A binder for this site on a thioredoxin-like fold domain-containing protein from Candidatus Altarchaeales faced a mixed chemical problem. Much of the surface consisted of loops rich in glycine, serine, threonine and proline, offering polar backbone but few large side chains to grip, while an adjoining helix presented aromatic and charged groups.

Target sequence: MATVLIEVFTSPTCTHCPAAVKATKELFRKHEELKKDVTWKEMSTGTPAGYNKARTYGISSVPTIILTNLKTNERFGVGGAPNDKKYIDMIYNALGKSPEKDAHKEIKKEHSENKSNNEGGLIDKFANLFR

Starting antibody Fv: VH: QVQLQQSGAELVKPGASVKLSCKASGYTSTSFQTYWVKQRPGQGLEWIGEINSGYDSTNFNEKFKSKATLTVDKSSSTAYMQLSSLTSEDSAVYYCTRGFFYDYWGQGTLVTVSA VL: DIQMTQSPASLSVSVGETVTITCRASENIDDYLAWYQQKQGKSPQLLVYAAAYLEDGVPSRFSGSGSGTQYSLKINSLQSEDFGSYYCQHTIILPLTFGGGTKLEIK

Folding the sequences together gives this model.
């Protein structure tokens, strides 16, 4: 069961959207270990589901990549097609942990309590990115 | 809620240029897509083109590629369309729109080209 | 480019009647189609997206249907506020094109 869902918002007429989809596919090909905790899908704004979700998230351009922590409902987003380094940093931030080579950060992981009471994301980081 | 306010009507001579504006309020993202549509009096709608401020990129209907120039001012959330070498065929109402199914429309700007 | 052929070009009807407007694409558009209403002197407004889905706030007497190259907008029990012009538009590939429009007039 994935902890983070990545939604890659696209449209049928978007000339830069193929690059965002490709960047996401290549990321998971290069870093298969992410599949344990992370899943992704394309969200076409030309479909009913993609259109309505884009409006709910306040997305005003494509491509836009949204990361949702499924346990806390916190959302993070970026426009465009991030490079691998930025993409991985965003994923680990959404997971609530540092890259695996940061064993020295285990103390912060031991401090963290489950924020499951953040139901529905009253304060949503996604909204701040689109302000 | 997004609201689009367009610049006022233009009365111009053949051969001149005009620059139309479309300012968004109610949403302040610096990454937005704006679309432009032409409607001649008593006629249908024609897609002119689009501009994506996030990529500083444009796409045009080939019919309008040499007629229209699209620009944006990200800080004011304002899109611009300049129409050049005006003829009577350019007399129309011009709309700006936003949204993935064109769900937000400006009020339109009437351009009249009169000798 | 994809051409959108809309019919009829105009229609004279009475309040309470049922109206169907059709839109044909020159090639398959896979339900990437929208319908707009334009009242006299106003900007167009979105009615239907993705061929069959009503935009929020649109009365249920409106419905979209179709697939492939053939699509329809139906208005059941027409009301006085429904008179105006209707346009389809495909959203599948650039350039986007509109149908020629249907002017709906009171009989």
């Amino acid at each position: 069961m994935a902890t983070v869902l990545i939604e890659v918002f696209t449209s049928p007429t978007c000339t830069h959207c193929p690059a965002a989809v490709k960047a996401t596919k290549e990321l998971f090909r290069k870093h298969e270990e992410l599949k344990k905790d992370v899943t992704w899908k394309e969200m076409s704004t030309g479909t009913p589901a993609g259109y309505n979700k884009a409006r709910t998230y306040g997305i005003s351009s494509v491509p836009t990549i949204i990361l949702t922590n499924l346990k806390t409902n916190e959302r993070f987003g970026v426009g465009g097609a991030p490079n691998d380094k930025k993409y991985i940093d965003m994923i680990y931030n959404a997971l609530g942990k540092s890259p695996e080579k940061d064993a020295h950060k285990e103390i912060k992981k031991e401090h963290s309590e489950n924020k499951s009471n953040n139901e529905g994301g009253l304060i949503d980081k996604f909204a701040n990115l689109f302000r | 809620q997004v609201q689009l306010q367009q610049s006022g009507a233009e009365l111009v001579k053949p051969g001149a240029s005009v620059k139309l504006s479309c300012k968004a309020s109610g949403y302040t993202s610096t990454s937005f897509q704006t679309y432009w549509v032409k409607q001649r009096p008593g006629q249908g709608l024609e897609w002119i083109g689009e501009i994506n401020s996030g990529y500083d990129s444009t796409n045009f209907n080939e019919k309008f590629k040499s007629k229209a120039t699209l620009t944006v001012d990200k800080s004011s959330s304002t899109a611009y369309m300049q129409l050049s070498s005006l003829t009577s065929e350019d007399s129309a109402v011009y709309y700006c729109t936003r949204g993935f199914f064109y769900d937000y429309w400006g009020q339109g700007t009437l351009v009249t080209v009169s000798a | 480019d994809i051409q959108m052929t809309q019919s009829p070009a105009s229609l004279s009807v009475s309040v309470g009647e049922t109206v169907t407007i059709t839109c044909r694409a020159s090639e398959n558009i896979d339900d990437y189609l929208a319908w707009y209403q334009q009242k006299q002197g106003k900007s167009p407004q979105l009615l239907v997206y993705a061929a069959a889905y009503l935009e929020d706030g649109v009365p249920s007497r409106f419905s979209g249907s179709g697939s492939g190259t053939q699509y329809s907008l139906k208005i059941n029990s027409l009301q006085s506020e429904d008179f105006g012009s209707y346009y389809c538009q495909h959203t599948i590939i650039l350039p986007l094109t509109f149908g020629g429009g249907t002017k709906l007039e009171i009989k």

All structures and binding outcomes here came from prediction, and none was measured. Numbering is sequential along each chain; binder residues are marked heavy or light, and all others belong to the target.

In the starting model, heavy CDR-H3 lay against the helix bearing target Tyr51 and the loop from Ile59 to Val62, whose backbone was hydrogen-bonded by CDR-H1 and CDR-H2. The light chain covered target Pro12, Thr13 and Pro48. Each mutant was compared with the working design, the best obtained up to that point.

## Light I93T

What light I93T did to predicted binding was leave it about as it was. Isoleucine at this CDR-L3 position only grazed target Thr13, and the smaller, more polar threonine did likewise. Little hydrophobic surface seemed to be at stake, and the starting design was retained.

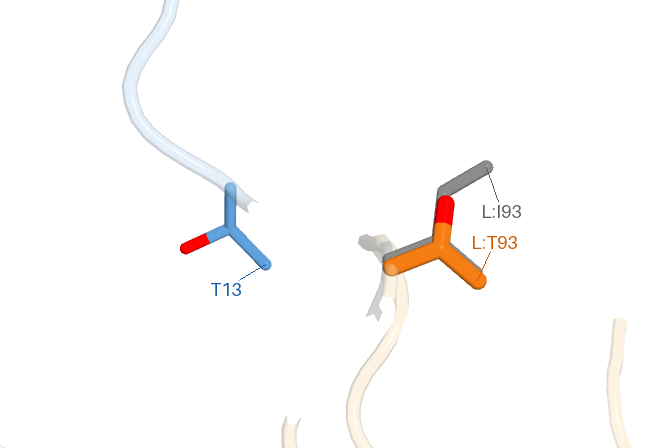
Light I93T beside target Thr13, with the old side chain gray, the new one orange and target residues blue, as in all close-ups. Each close-up shows one of several predicted models, with close polar atoms joined by dashes; the text goes by what most predictions agree on, which may be fewer bonds.

## Heavy S31R and Y55F, light Y32N and A50E

The model indicated that heavy S31R and Y55F with light Y32N and A50E greatly weakened the interface. Heavy Arg31 kept the backbone hydrogen bond to target Ser60 and reached Gly79, but lost serine's bonds to Ser61. Heavy Phe55, lacking the hydroxyl, still met His16 and Pro63 but no longer Gly80. Light Asn32 scarcely reached Pro12 and Gly46, where tyrosine had rested, while light Glu50 stayed against Pro48. Several losses may have added up, and the mutant was discarded.

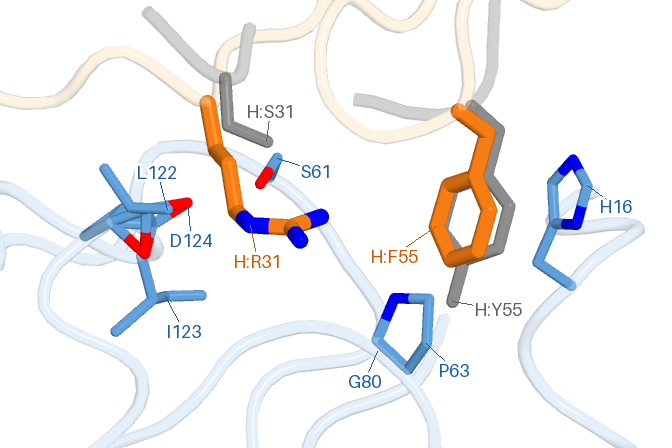
Heavy Y55F and S31R, with target residues including His16, Ser61, Pro63 and Gly80.

## Heavy Y104R, light I92K

With heavy Y104R and light I92K in place, the binder was predicted to outperform the working design. Heavy position 104 in CDR-H3 had no stable target contact before or after, and light position 92 remained at the fringe of Pro12 and Thr13. Elsewhere, light Glu55 lost its hydrogen bond to Tyr51. The contacts did not explain the gain, but both positively charged residues were carried forward.

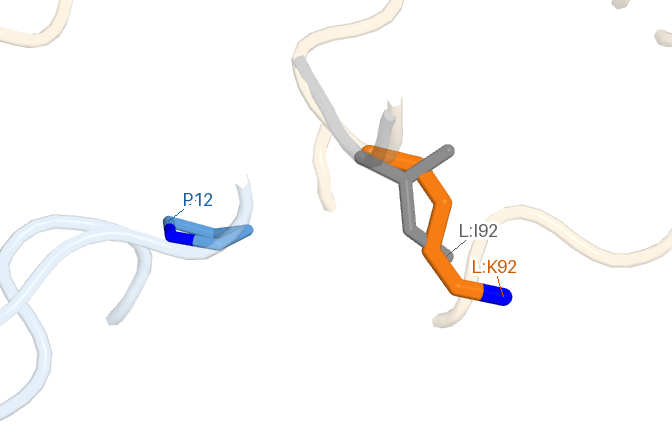
Light I92K beside target Pro12.

## Heavy N52K and F100A, light L94F and L96F

For predicted binding, heavy N52K and F100A with light L94F and L96F were very harmful. The mutant could not be placed reliably on the target and was dropped. Heavy Phe100 had nestled among Thr45, Tyr51, Ala54, Ile59 and Val62, a space that alanine's methyl group could hardly fill. That was a plausible cause, although the changes also replaced heavy Asn52, which had bonded to the Val62 backbone, and enlarged both light leucines near Thr13.

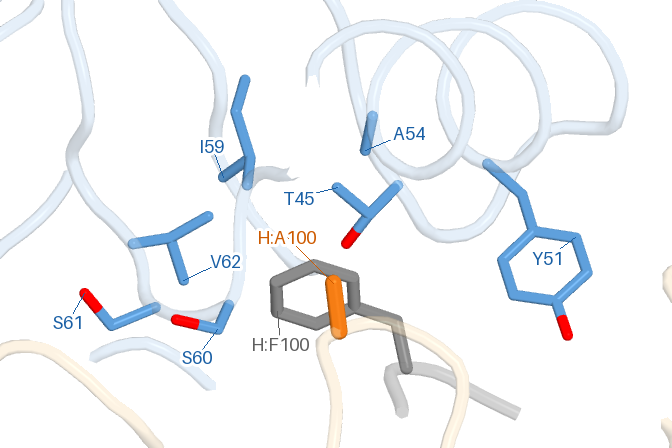
Heavy F100A, laid onto the earlier design's pose, among target Thr45, Tyr51, Ala54 and Ile59 to Val62.

## Heavy D103S, light Y49R

What heavy D103S and light Y49R did to modelled binding was weaken it severely. Heavy Asp103 had hydrogen-bonded to target Tyr51, while the framework residue light Tyr49 had lain against Pro48 and Tyr51 and bonded to target Asn52. No trustworthy pose emerged, so the new contacts were unknown. A shorter acceptor and a flexible cation probably suited the surroundings of Tyr51 poorly, and neither was kept.

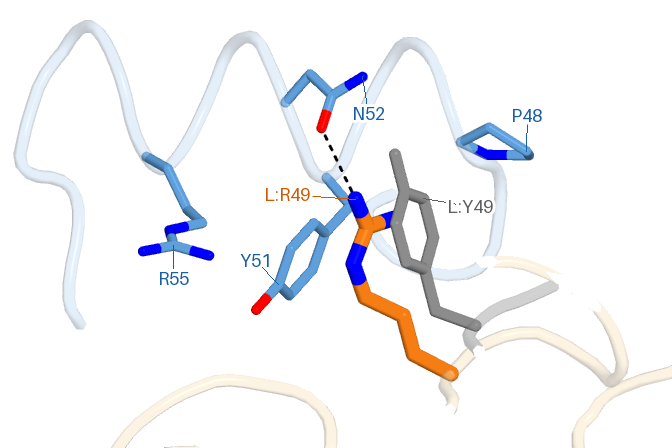
Light Y49R with target Pro48, Tyr51, Asn52 and Arg55.

## Heavy N59S, light L94K

According to the model, heavy N59S with light L94K weakened the interface substantially. Shortening heavy Asn59 removed a marginal contact with target Thr15. Light Lys94 lay against Thr13, as leucine had, and added a hydrogen bond to its backbone. These contacts did not account for so large a decline, though partly burying a charge may have been costly. The pair was rejected.

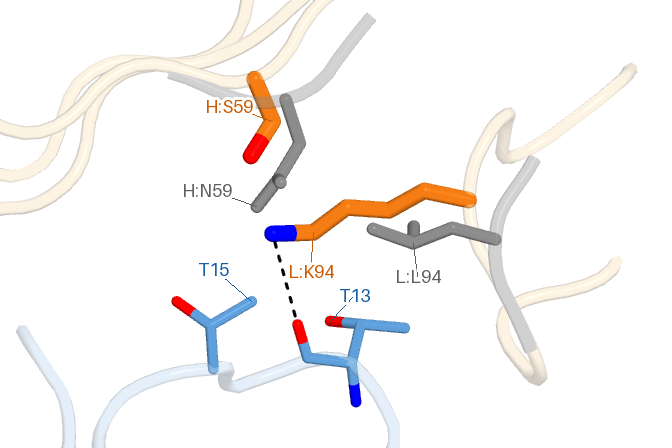
Light L94K and heavy N59S with target Thr13 and Thr15.

## Heavy Y55Q

Carrying heavy Y55Q, the binder outperformed the working design in the prediction, and the change was adopted. Glutamine preserved this CDR-H2 position's contacts with target His16 and Pro63 but gave up Gly80, and heavy Ser31 lost a hydrogen bond to Ser61. An aromatic ring thus appeared dispensable here, although the contacts offered no clear reason for the improvement.

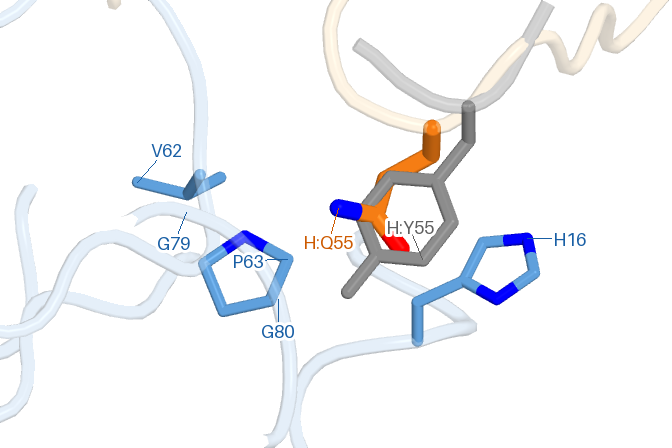
Heavy Y55Q, with the old binder laid onto the new pose, near target His16, Val62, Pro63, Gly79 and Gly80.

## Heavy Y27Q, Q55Y and F101S, light K92Q

For computed binding, heavy Y27Q, Q55Y and F101S with light K92Q were strongly detrimental. The mutant had no dependable pose and was set aside. Previously, heavy Tyr27 had bonded to the target Gly58 backbone, heavy Gln55 had met His16 and Pro63, and light Lys92 had brushed Pro12 and Thr13. Heavy Phe101 had covered Gly46 and Tyr51, so exchanging its ring for a small polar group was a likely contributor, though it was not tested alone.

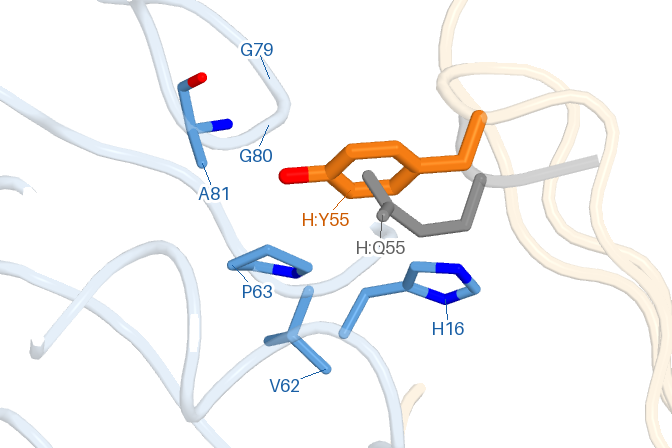
Heavy Q55Y with target His16, Val62, Pro63 and Gly79 to Ala81.

## Heavy T34S, G54V, Q55Y and Y102F

What heavy T34S, G54V, Q55Y and Y102F did to predicted binding was strengthen it. Heavy Tyr55 regained target Gly80 alongside His16 and Pro63, and heavy Val54 skimmed Gly79 and Gly80 as well as Ser61, which glycine had already approached. The unchanged heavy Ser57 gained a hydrogen bond to His16. Heavy positions 34 and 102 made no persistent target contact in either form. CDR-H2 may have settled more closely against the target, but no single change could be credited. All four entered the working design.

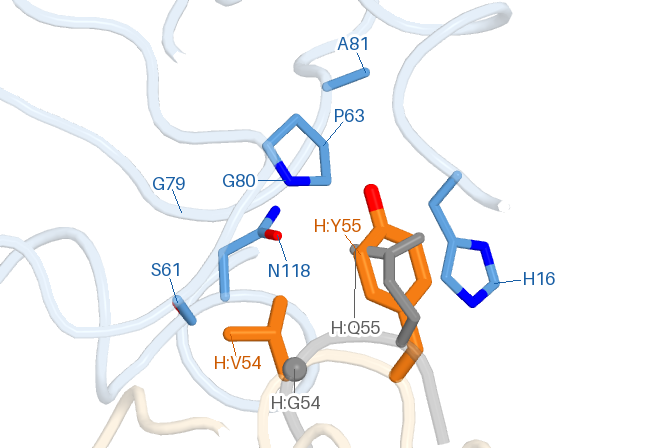
Heavy Q55Y and G54V, with target residues including His16, Ser61, Pro63, Gly79 and Gly80.

## Heavy S31N, N52L and V54A, light K92N

The model found a much weaker interface after heavy S31N, N52L and V54A with light K92N. Heavy Leu52, whose side chain cannot hydrogen-bond, lost the link to the target Val62 backbone, and heavy Ala54 lost valine's faint contacts. Heavy Asn31 and light Asn92 behaved like their predecessors. Elsewhere, heavy Phe100 lost Ser60, while light Glu55 bonded to Tyr51 and light Asp56 formed a salt bridge with Arg55. The CDR-H2 losses plausibly outweighed these gains, and the working design stood.

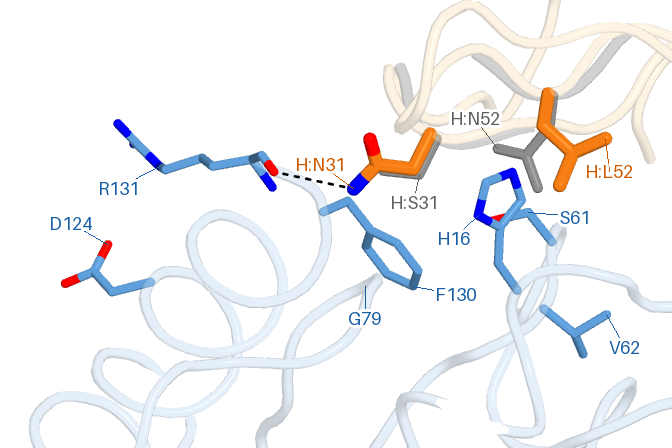
Heavy S31N and N52L, with target residues including His16, Ser61, Val62 and Gly79.

## Light L96P

With light L96P in place, the binder was expected roughly to match the working design. Leucine had made only glancing contact with target Thr13, and proline made none consistently. CDR-L3 apparently tolerated both that loss and proline's backbone constraint, but the change was not adopted.

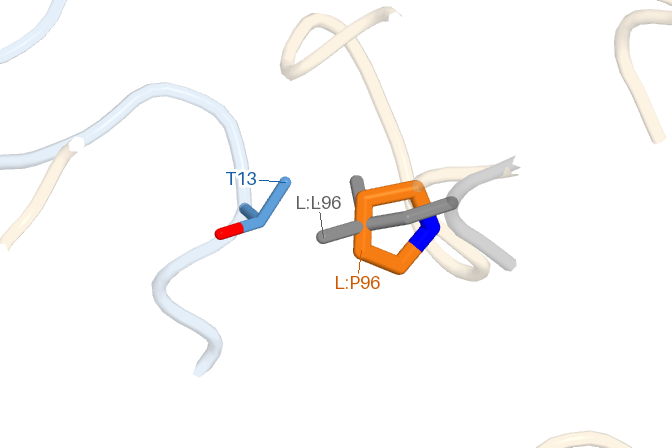
Light L96P near target Thr13.

## Heavy S31N, light I93W

For modelled binding, heavy S31N with light I93W was essentially inconsequential. Heavy Asn31 maintained the backbone hydrogen bond to target Ser60, and light Trp93, despite its bulk, remained as peripheral to Thr13 as isoleucine. Together with the earlier threonine, this suggested that light position 93 placed few demands on its side chain. Neither change was retained.

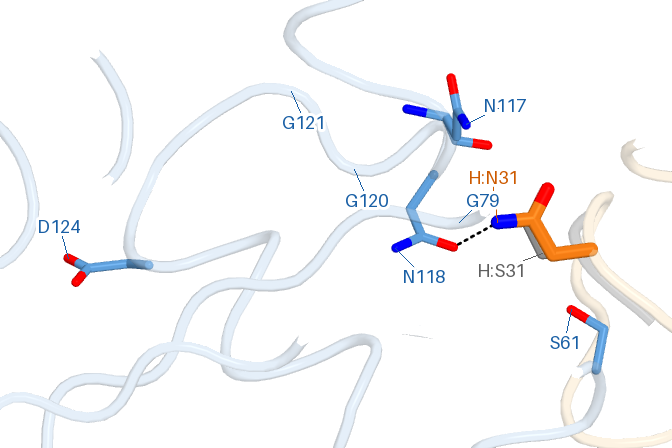
Heavy S31N, with target residues including Ser61 and Gly79.

## Heavy S31N, Q33N and N52D, light A52S

What heavy S31N, Q33N and N52D with light A52S did to computed binding was weaken it. Heavy Asn31 still bonded to target Ser60, heavy Asn33 reproduced glutamine's contacts from Ser60 to Val62, and light position 52 stayed out of steady contact. Heavy Asp52, however, lost the bond to the Val62 backbone. Aspartate, like leucine, lacks asparagine's amide donor, which could explain why both accompanied declines. New contacts from heavy Tyr27 to Ser60 and light Glu55 to Tyr51 did not compensate, and the mutant was dropped.

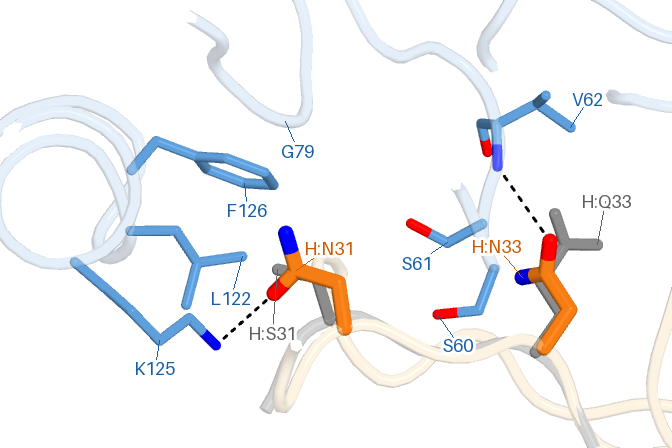
Heavy S31N and Q33N, with target residues including Ser60, Ser61, Val62 and Gly79.

## Heavy S29R and F100Q, light Y49L and Y53I

In the model, heavy S29R and F100Q with light Y49L and Y53I sharply weakened the interface. Heavy Gln100 retained only target Ser61 and Val62 from phenylalanine's broad footprint. Light Leu49 kept Tyr51 but lost Pro48 and the bond to target Asn52. The binder shifted, with heavy Asp103 leaving Tyr51 and heavy Phe101 trading Gly46 for Thr45. Heavy Arg29 reached Gly58 and Phe126, and light Ile53 and light Glu55 gained Tyr51, but these additions apparently could not replace the aromatic packing. None of the changes was kept.

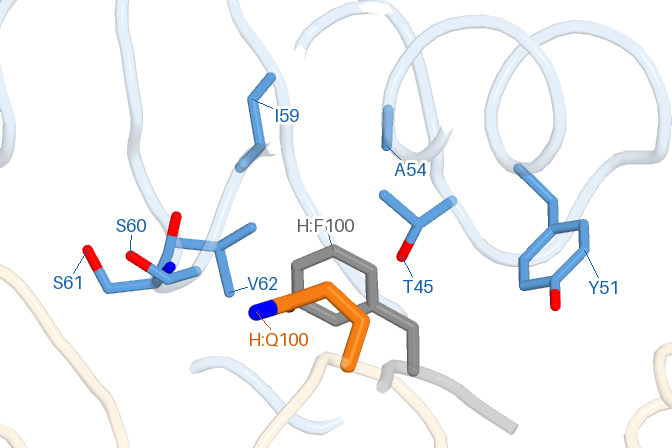
Heavy F100Q among target Thr45, Tyr51, Ala54 and Ile59 to Val62.

## The resulting design and the target's preferences

Best design overall: VH: QVQLQQSGAELVKPGASVKLSCKASGYTSTSFQSYWVKQRPGQGLEWIGEINSVYDSTNFNEKFKSKATLTVDKSSSTAYMQLSSLTSEDSAVYYCTRGFFFDRWGQGTLVTVSA VL: DIQMTQSPASLSVSVGETVTITCRASENIDDYLAWYQQKQGKSPQLLVYAAAYLEDGVPSRFSGSGSGTQYSLKINSLQSEDFGSYYCQHTKILPLTFGGGTKLEIK

This design carried heavy T34S, G54V, Y102F and Y104R and light I92K, with heavy Tyr55 restored. Its interface was confidently modelled, and its predicted binding was far better than that of the starting design.

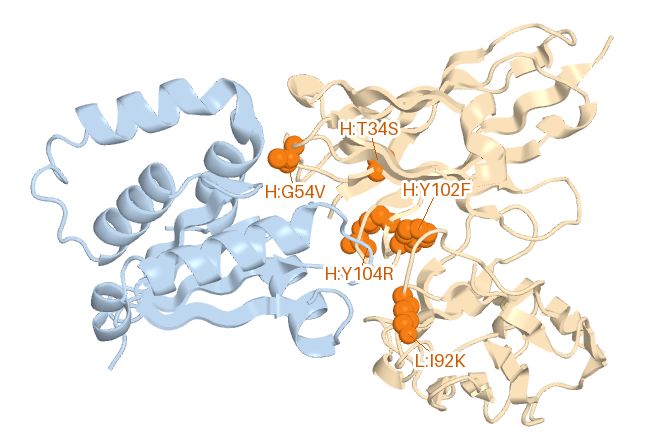
The final complex, with the target pale blue, the binder pale orange and side chains that differ from the start as orange spheres.

The predictions favored an aromatic core around target Tyr51 and Pro48: heavy Phe100 bridging helix and loop, heavy Phe101 beside it, and light Tyr49 and light Tyr53 over the proline. Acidic side chains bordered this core, with heavy Asp103 bonding to Tyr51 and light Glu55 pairing with Arg55. Along the backbone from Ser60 to Val62, they favored neutral amides at heavy positions 33 and 52, supported by a backbone bond from heavy position 31. Target His16 and Pro63 accepted tyrosine or glutamine at heavy position 55, while light Tyr32 and light Leu94 covered Pro12 and Thr13.

The predictions disfavored mutants that stripped rings from the core, removed the heavy Asn52 amide or put lysine at light position 94, although each was seen only alongside other changes. Light positions 93 and 96 appeared permissive. Every predicted improvement left the aromatic core and the backbone-binding amides intact and altered residues around them.